Editing a nanobody against a Dabb family protein

The target was a Dabb family protein from a Planctomycetota bacterium.

Target sequence: MSLEPFHHIVLFRVREGITLERVRRAREALAALVETLPGVRDFTVTENIAKEHDGYKLALISSFEDKRAYDIFARHPESMAVLEEFMSEVAEDHLVVQGSGS

Starting nanobody, numbered sequentially along the chain: QVQLVESGGGLVQPGGSLRLSCAASGFISSTTVMGWYRQAPGKQRELVARFYGEGYTRYADSVKGRFTISGDNAKNTVYLQMNSLKPEDTAVYYCNADEKEDVFSKRSTDYWGQGTQVTVSS

A model of the two together, with the target as the first chain:
Amino acid sequence: MSLEPFHHIVLFRVREGITLERVRRAREALAALVETLPGVRDFTVTENIAKEHDGYKLALISSFEDKRAYDIFARHPESMAVLEEFMSEVAEDHLVVQGSGS
Amino acid sequence: QVQLVESGGGLVQPGGSLRLSCAASGFISSTTVMGWYRQAPGKQRELVARFYGEGYTRYADSVKGRFTISGDNAKNTVYLQMNSLKPEDTAVYYCNADEKEDVFSKRSTDYWGQGTQVTVSS
Repeated sequence: MSLEPFHHIVLFRVREGITLERVRRAREALAALVETLPGVRDFTVTENIAKEHDGYKLALISSFEDKRAYDIFARHPESMAVLEEFMSEVAEDHLVVQGSGS
Repeated sequence: QVQLVESGGGLVQPGGSLRLSCAASGFISSTTVMGWYRQAPGKQRELVARFYGEGYTRYADSVKGRFTISGDNAKNTVYLQMNSLKPEDTAVYYCNADEKEDVFSKRSTDYWGQGTQVTVSS
């Protein structure tokens, strides 16, 4: 097994009119879930405060002990329910970045 | 190869109940999400409910509190209990199995059943 963490970053292009409250609810649900999952090193949903963001106003920035830990998270029924609803409601597009550190 | 077979549709009076069933044959991956869609005459097919696992479900706003989706993973089956039915619920109801690698995947393989007619007539 690799000793390097598995990085998973998602940039969300956000639809017009989406409230901070809707984003907060998703963040809280995901935070509660990841507290019970093995192998989550870091997990943050944050506003993109860069001036030039091309509509990508939100980011999920996470790292996992390895790819298996990521798979547990990304395929968990609660993750799927929360994220699918969030993305269908909030995001007009998203971009995934993944890699292992060296 | 996956085949979906729906059952349980029919004619019912407003306020009545129906229970739809959908059984999948063939191999279904653990990341396959099953659910129900419906299509009324002259309208686009719309989501009704999705089942991600026990206690993890999603519903269209128009059916919340009236419809309940449930599943039996051992039998690759999902059920839709429809209570307090209204004429607006009249449609062909389709079972769907949406197979994708994980929640962030933009591509999926969709399997659809033949549809079952639900008619709510006053």

All structures and outcomes described here were computed, and no binding was measured.

When Y52F and K100T were introduced into the starting design, predicted binding declined sharply. The binder's Y52, in CDR2, had lain against target residues P77, M80, A81 and E84 and hydrogen-bonded to E84, while K100, in CDR3, had formed a salt bridge with that same glutamate. Phenylalanine lacks the hydroxyl and threonine lacks the charge, so E84 probably lost both partners. The variant could not be placed reliably on the target, and neither edit was kept.

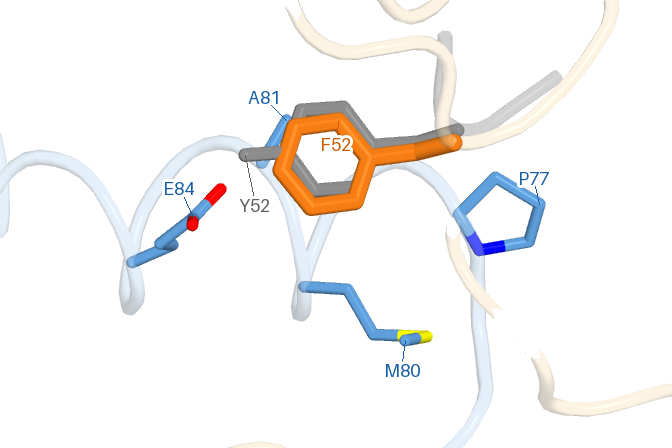
The Y52F edit is shown near P77, M80, A81 and E84, with the old side chain in gray, the new one in orange and target residues in blue. The close-ups each come from a single predicted structure, whose polar contacts are dashed; the text follows the consensus of the predictions, so the two can differ.

Once R58L and F104L were in place, the binder was predicted to bind far more loosely. R58, in CDR2, had touched the target's E85 and hydrogen-bonded to its S88. F104, in CDR3, had nestled among target residues H8, V10, F73, L83 and M87. A leucine side chain offers neither arginine's hydrogen bonds nor phenylalanine's broad ring. No dependable complex emerged, and either loss could have been responsible.

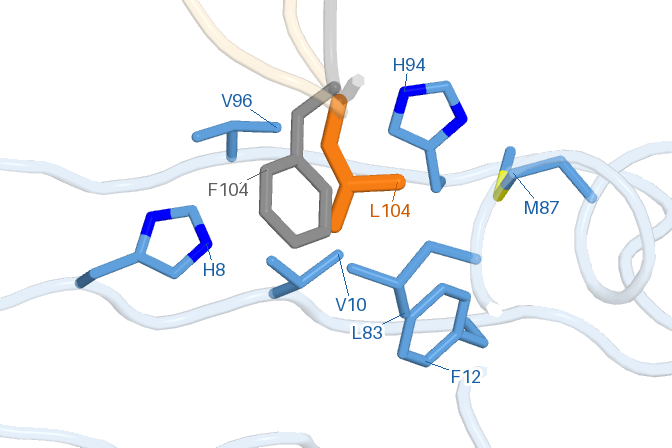
The F104L edit is shown with target residues including H8, V10, L83 and M87.

For Y56R, in CDR2, the computed consequence was weaker binding. The tyrosine had rested on both P77 and E78 of the target, whereas the arginine touched only E78. Despite their opposite charges, no salt bridge appeared. An aromatic ring stacks well against proline, and that contact seemed more valuable here than a positive charge.

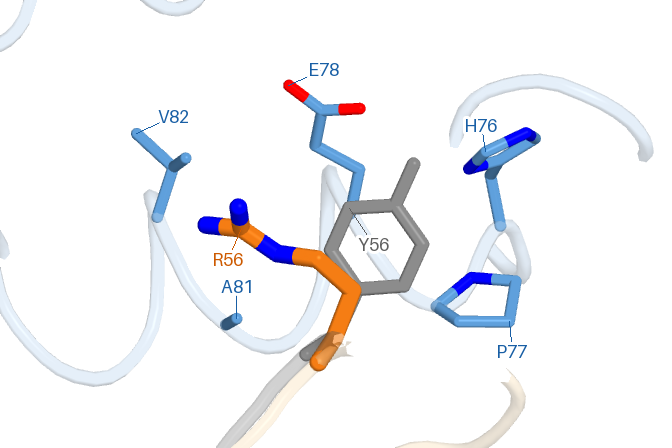
The Y56R edit is shown with target residues including P77, E78 and A81.

With G53A present, the binder's predicted hold on the target stayed about the same. This CDR2 glycine had only grazed the target's P77, and alanine's methyl group settled against it. There was apparently room for a small side chain but little to gain, so glycine was retained.

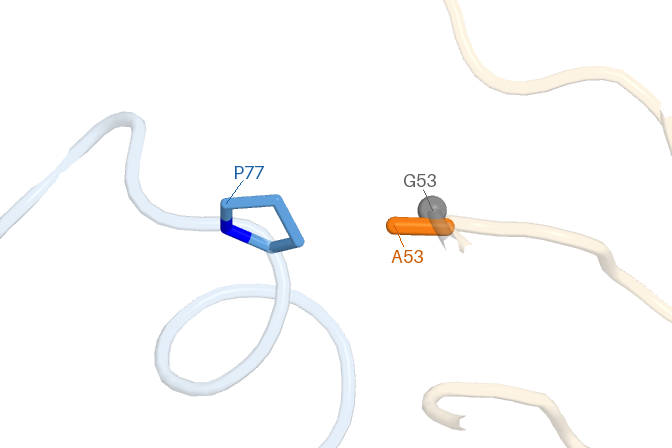
The G53A edit is shown beside the target's P77.

The variant carrying E101V and V103I, both in CDR3, was a weaker binder in the prediction. The backbone of E101 had hydrogen-bonded to the target's R75, but V101 made no lasting contact. I103 still touched M80 and L83, as valine had, yet lost the main-chain hydrogen bond to the target's A74. The binder's K100 also lost its salt bridge with E84, and its D102 left A74. These losses suggested that the loop had shifted, though either edit might have moved it.

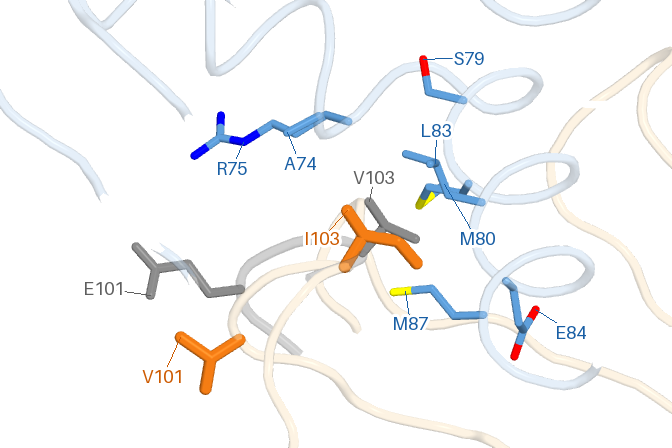
The E101V and V103I edits are shown with target residues including A74, R75, M80 and L83.

When R58Y was introduced alone, predicted binding fell steeply, and the binder had no reliable position on the target. The long, flexible arginine had reached the target's E85 and S88, in an acidic stretch of helix. Tyrosine can also donate a hydrogen bond, but it is stiffer and uncharged. Arginine's reach or charge therefore probably mattered, which would also fit the earlier variant containing R58L.

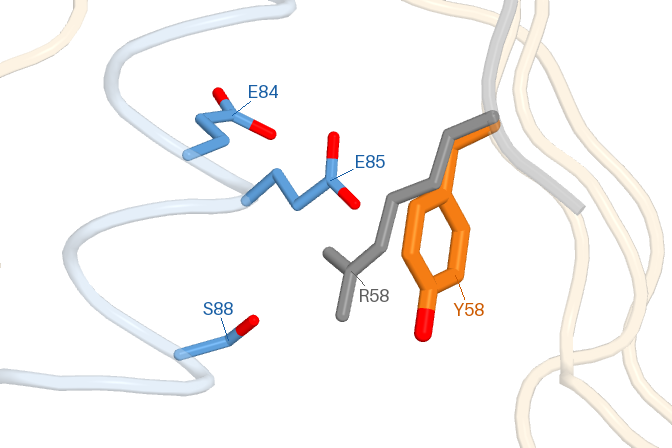
The R58Y edit is shown near the target's E84, E85 and S88.

Once R50M and F104Y were made, the binder was expected to bind much more weakly. Methionine could not reproduce the salt bridge from R50, in CDR2, to the target's E84. Tyrosine added a polar hydroxyl to a ring that had occupied a largely nonpolar pocket. Both were plausible costs, but the complex was too uncertain to show what either new side chain did.

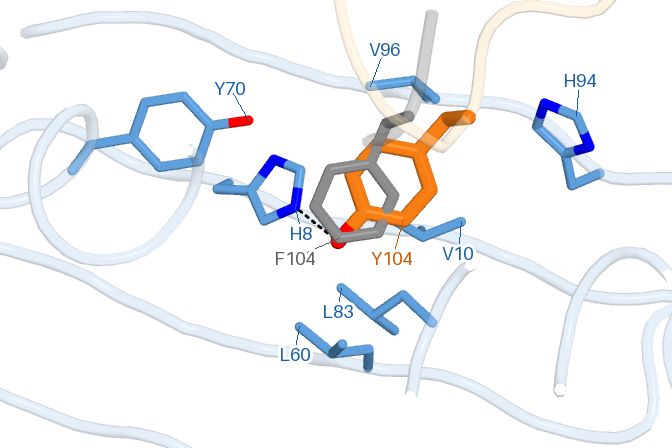
The F104Y edit is shown with target residues including H8, V10, L60 and L83.

For D110N, in CDR3, the predicted result was improved binding, and this variant became the best design so far. Neither aspartate nor asparagine made a persistent contact with the target, so the contacts did not explain the gain. Removing a negative charge may have eased the approach to an acidic surface or altered the loop's preferred shape.

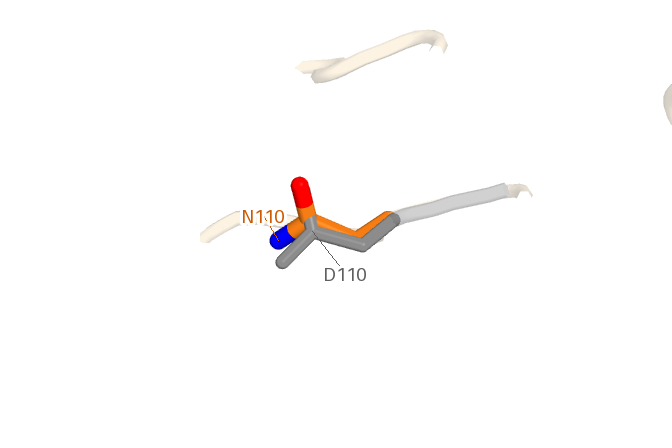
The D110N edit is shown with no target residue close enough to be drawn.

With Y52I added to that design, the modelled hold on the target loosened greatly. Isoleucine still touched the target's E84 but gave up the hydrogen bond to it, along with the contacts to P77, M80 and A81. The binder settled differently: its Y56 left P77, while in CDR1, S30 reached R75 and P77 and T31 reached M80. These new contacts did not compensate, suggesting that tyrosine's ring and hydroxyl had helped to seat the binder on the helix.

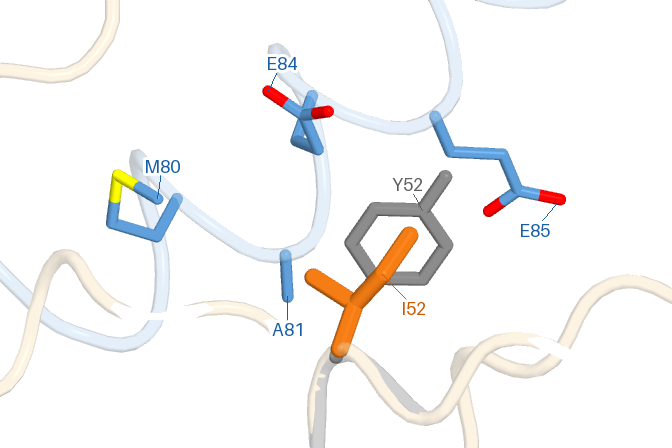
The Y52I edit is shown near the target's M80, A81, E84 and E85, with the old binder laid onto the new pose.

As a variant of the best design so far, R107I was predicted to bind about equally well. This CDR3 position had no regular contact with the target as either arginine or isoleucine, consistent with its tolerance of such different chemistry. The edit was not kept.

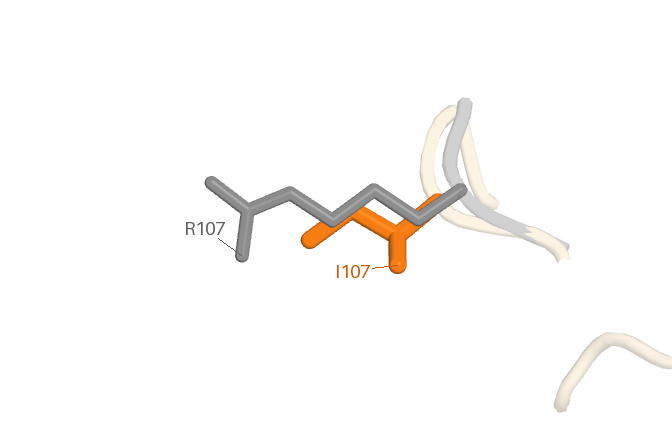
The R107I edit is shown with no target residue within drawing range.

When E54G was introduced, predicted binding improved, and the edit joined D110N in the best design so far. Neither residue at this CDR2 position engaged the target consistently, so any explanation had to be indirect. Glycine may have let the loop turn more easily, or losing the glutamate may have reduced repulsion from the target's acidic helix.

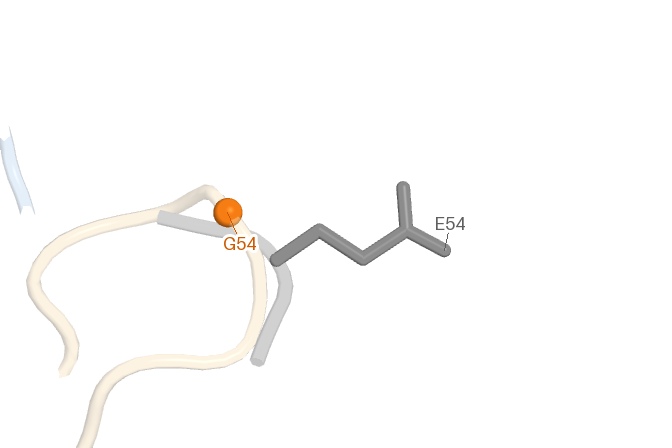
The E54G edit is shown with no target residue near enough to appear.

Once T109I was made in CDR3, the binder was expected to bind much as before. Neither threonine nor the more hydrophobic isoleucine stayed in touch with the target, so the added nonpolar surface seemed to have no use at the interface. The best design so far was unchanged.

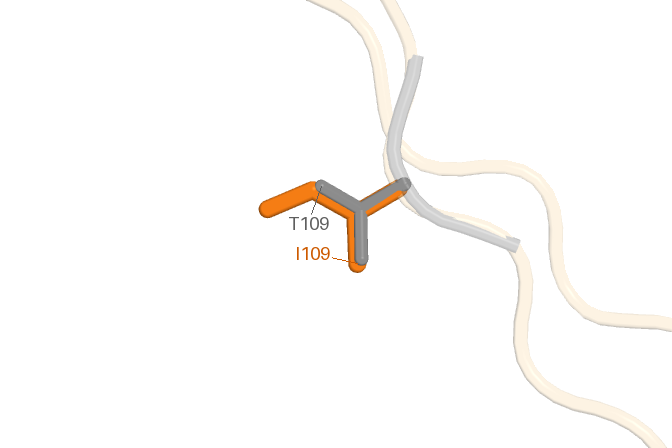
The T109I edit is shown with no target residue close enough to be drawn.

For D102P, in CDR3, the computed consequence was far weaker binding. Aspartate had hydrogen-bonded to the target's Y70 and rested on A74, whereas proline merely brushed Y70. The backbone hydrogen bonds on either side, from the binder's E101 to R75 and its V103 to A74, also vanished, and a new contact between its V33 and the target's M80 did not make up for them. Proline restricts the main chain and lacks an amide hydrogen, so it probably distorted this closely fitted segment.

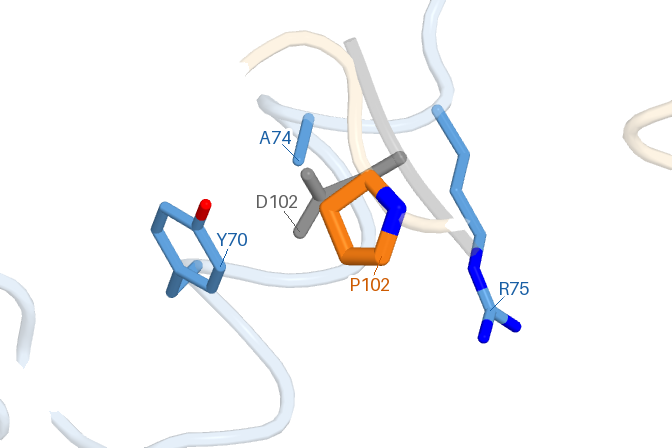
The D102P edit is shown near the target's Y70, A74 and R75.

With D98E and T109I present together in CDR3, the predicted hold on the target tightened, and both were carried into the best design so far. E98, like the aspartate before it, lay near the similarly charged E84 of the target, and I109 remained out of steady contact. The gains came elsewhere, as the binder's V33 met M80 and its D102 pressed against Y70. Because T109I alone had changed little, D98E or the combination probably helped, perhaps by adjusting how the loop sat.

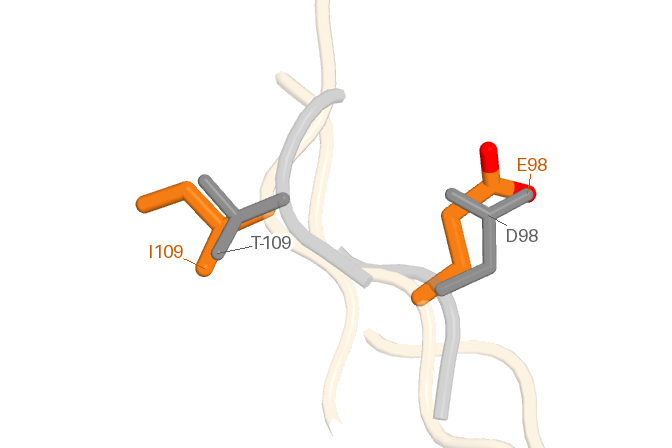
The D98E and T109I edits are shown with no target residue within drawing range.

The variant combining D102P and F104H was a far weaker binder in the model. P102 touched the target's A74 but lost Y70, and the flanking backbone hydrogen bonds disappeared again, as did the binder's V33 contact with M80. By this stage F104 had also been touching the target's L60, Y70 and A74. The smaller, more polar histidine kept the backbone hydrogen bond to H94 but lay against only M87 and V96, leaving most of the pocket. Since D102P alone had been very costly, histidine's share of the decline was unclear.

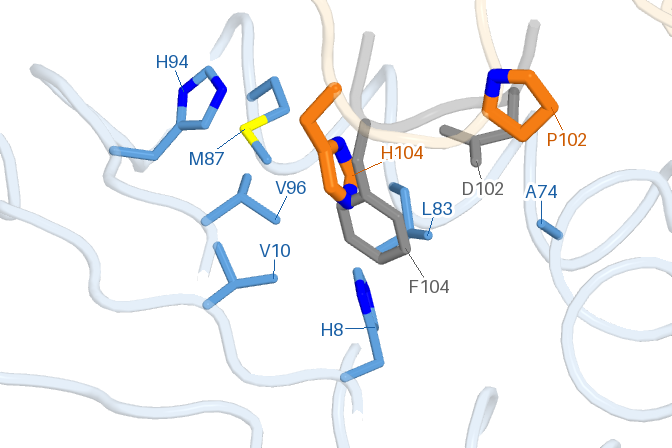
The F104H and D102P edits are shown with target residues including H8, V10, A74, M87 and V96.

When Y52S and G53I were introduced, predicted binding dropped sharply, leaving no trustworthy arrangement of the complex. Serine retained a hydroxyl but was probably too short to cover the helix or reach the target's E84 as tyrosine had. Isoleucine may also have crowded the target's P77, where the smaller alanine had been tolerated. The two effects could not be separated.

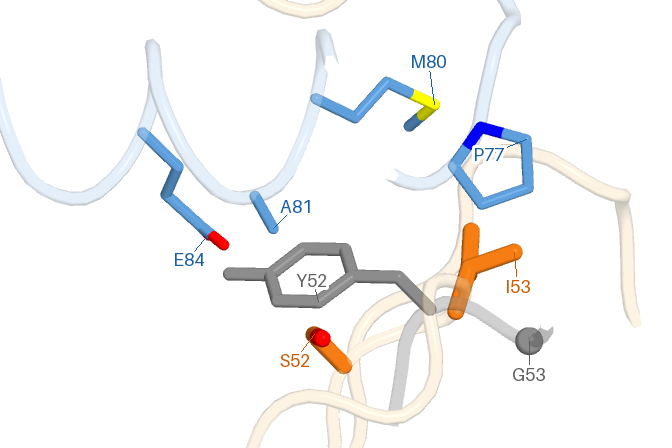
The Y52S and G53I edits are shown near the target's P77, M80, A81 and E84.

Once Y52D and Y56T were in place, the binder was predicted to bind far more loosely, with no well-defined position on the target. The pair removed the CDR2 rings that had covered the target's P77, including a Y56 that by then also hydrogen-bonded to E78. Aspartate also placed a negative charge where tyrosine had bonded to E84. Lost packing and repulsion may both have contributed.

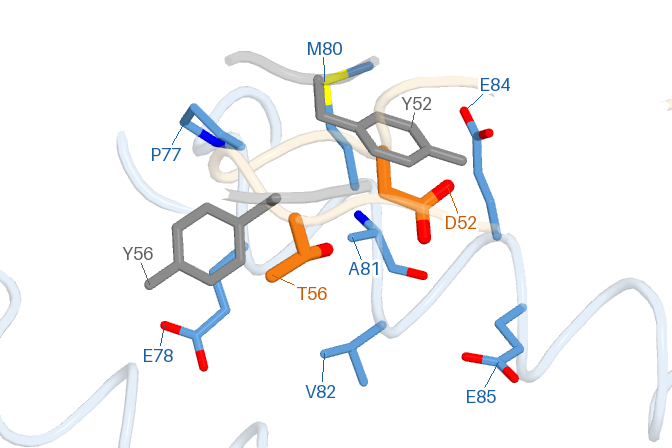
The Y52D and Y56T edits are shown with target residues including P77, E78, M80 and E84, with the variant laid onto the earlier design's pose.

The best design overall carried E54G, D98E, T109I and D110N. Its interface was modelled with confidence, and its predicted binding was far better than that of the starting nanobody.

Final sequence: QVQLVESGGGLVQPGGSLRLSCAASGFISSTTVMGWYRQAPGKQRELVARFYGGGYTRYADSVKGRFTISGDNAKNTVYLQMNSLKPEDTAVYYCNAEEKEDVFSKRSINYWGQGTQVTVSS

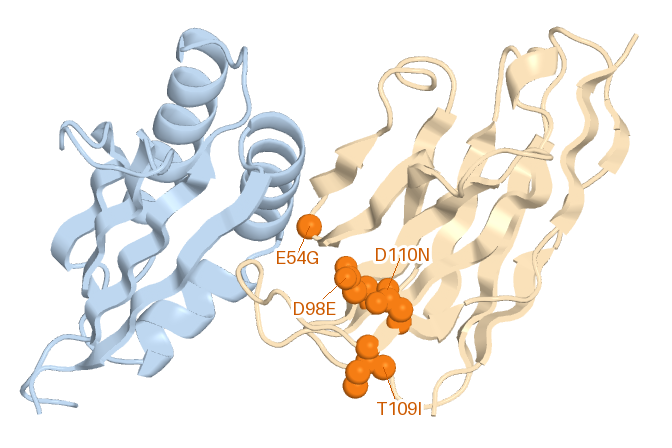
The whole final complex is shown with the target in pale blue, the binder in pale orange and the side chains that differ from the start as orange spheres.

Along the target's helical surface, the predictions favored tyrosines at binder positions 52 and 56, covering P77 and hydrogen-bonding to E84 and E78, respectively. They favored arginine at 58, reaching S88, and positive side chains at 50 and 100, pairing with E84. Single edits supported the choices at 52, 56 and 58, whereas 50 and 100 were changed only alongside other positions.

In CDR3, the predictions favored aspartate at 102 against the target's Y70, with a backbone able to hydrogen-bond to A74 and R75. The binder's V103 and F104 supplied nonpolar packing, with the phenylalanine filling the pocket between helices and strands, although neither was tested alone. Its K106, never edited, formed a salt bridge with the target's D93.

The changes to avoid were proline at 102, loss of the CDR2 tyrosines or R58, and edits that stripped E84 of its partners. The predicted gains came from preserving this core and adjusting residues around it, including the removal of negative charges at 54 and 110, where the binder had no steady contact with the target.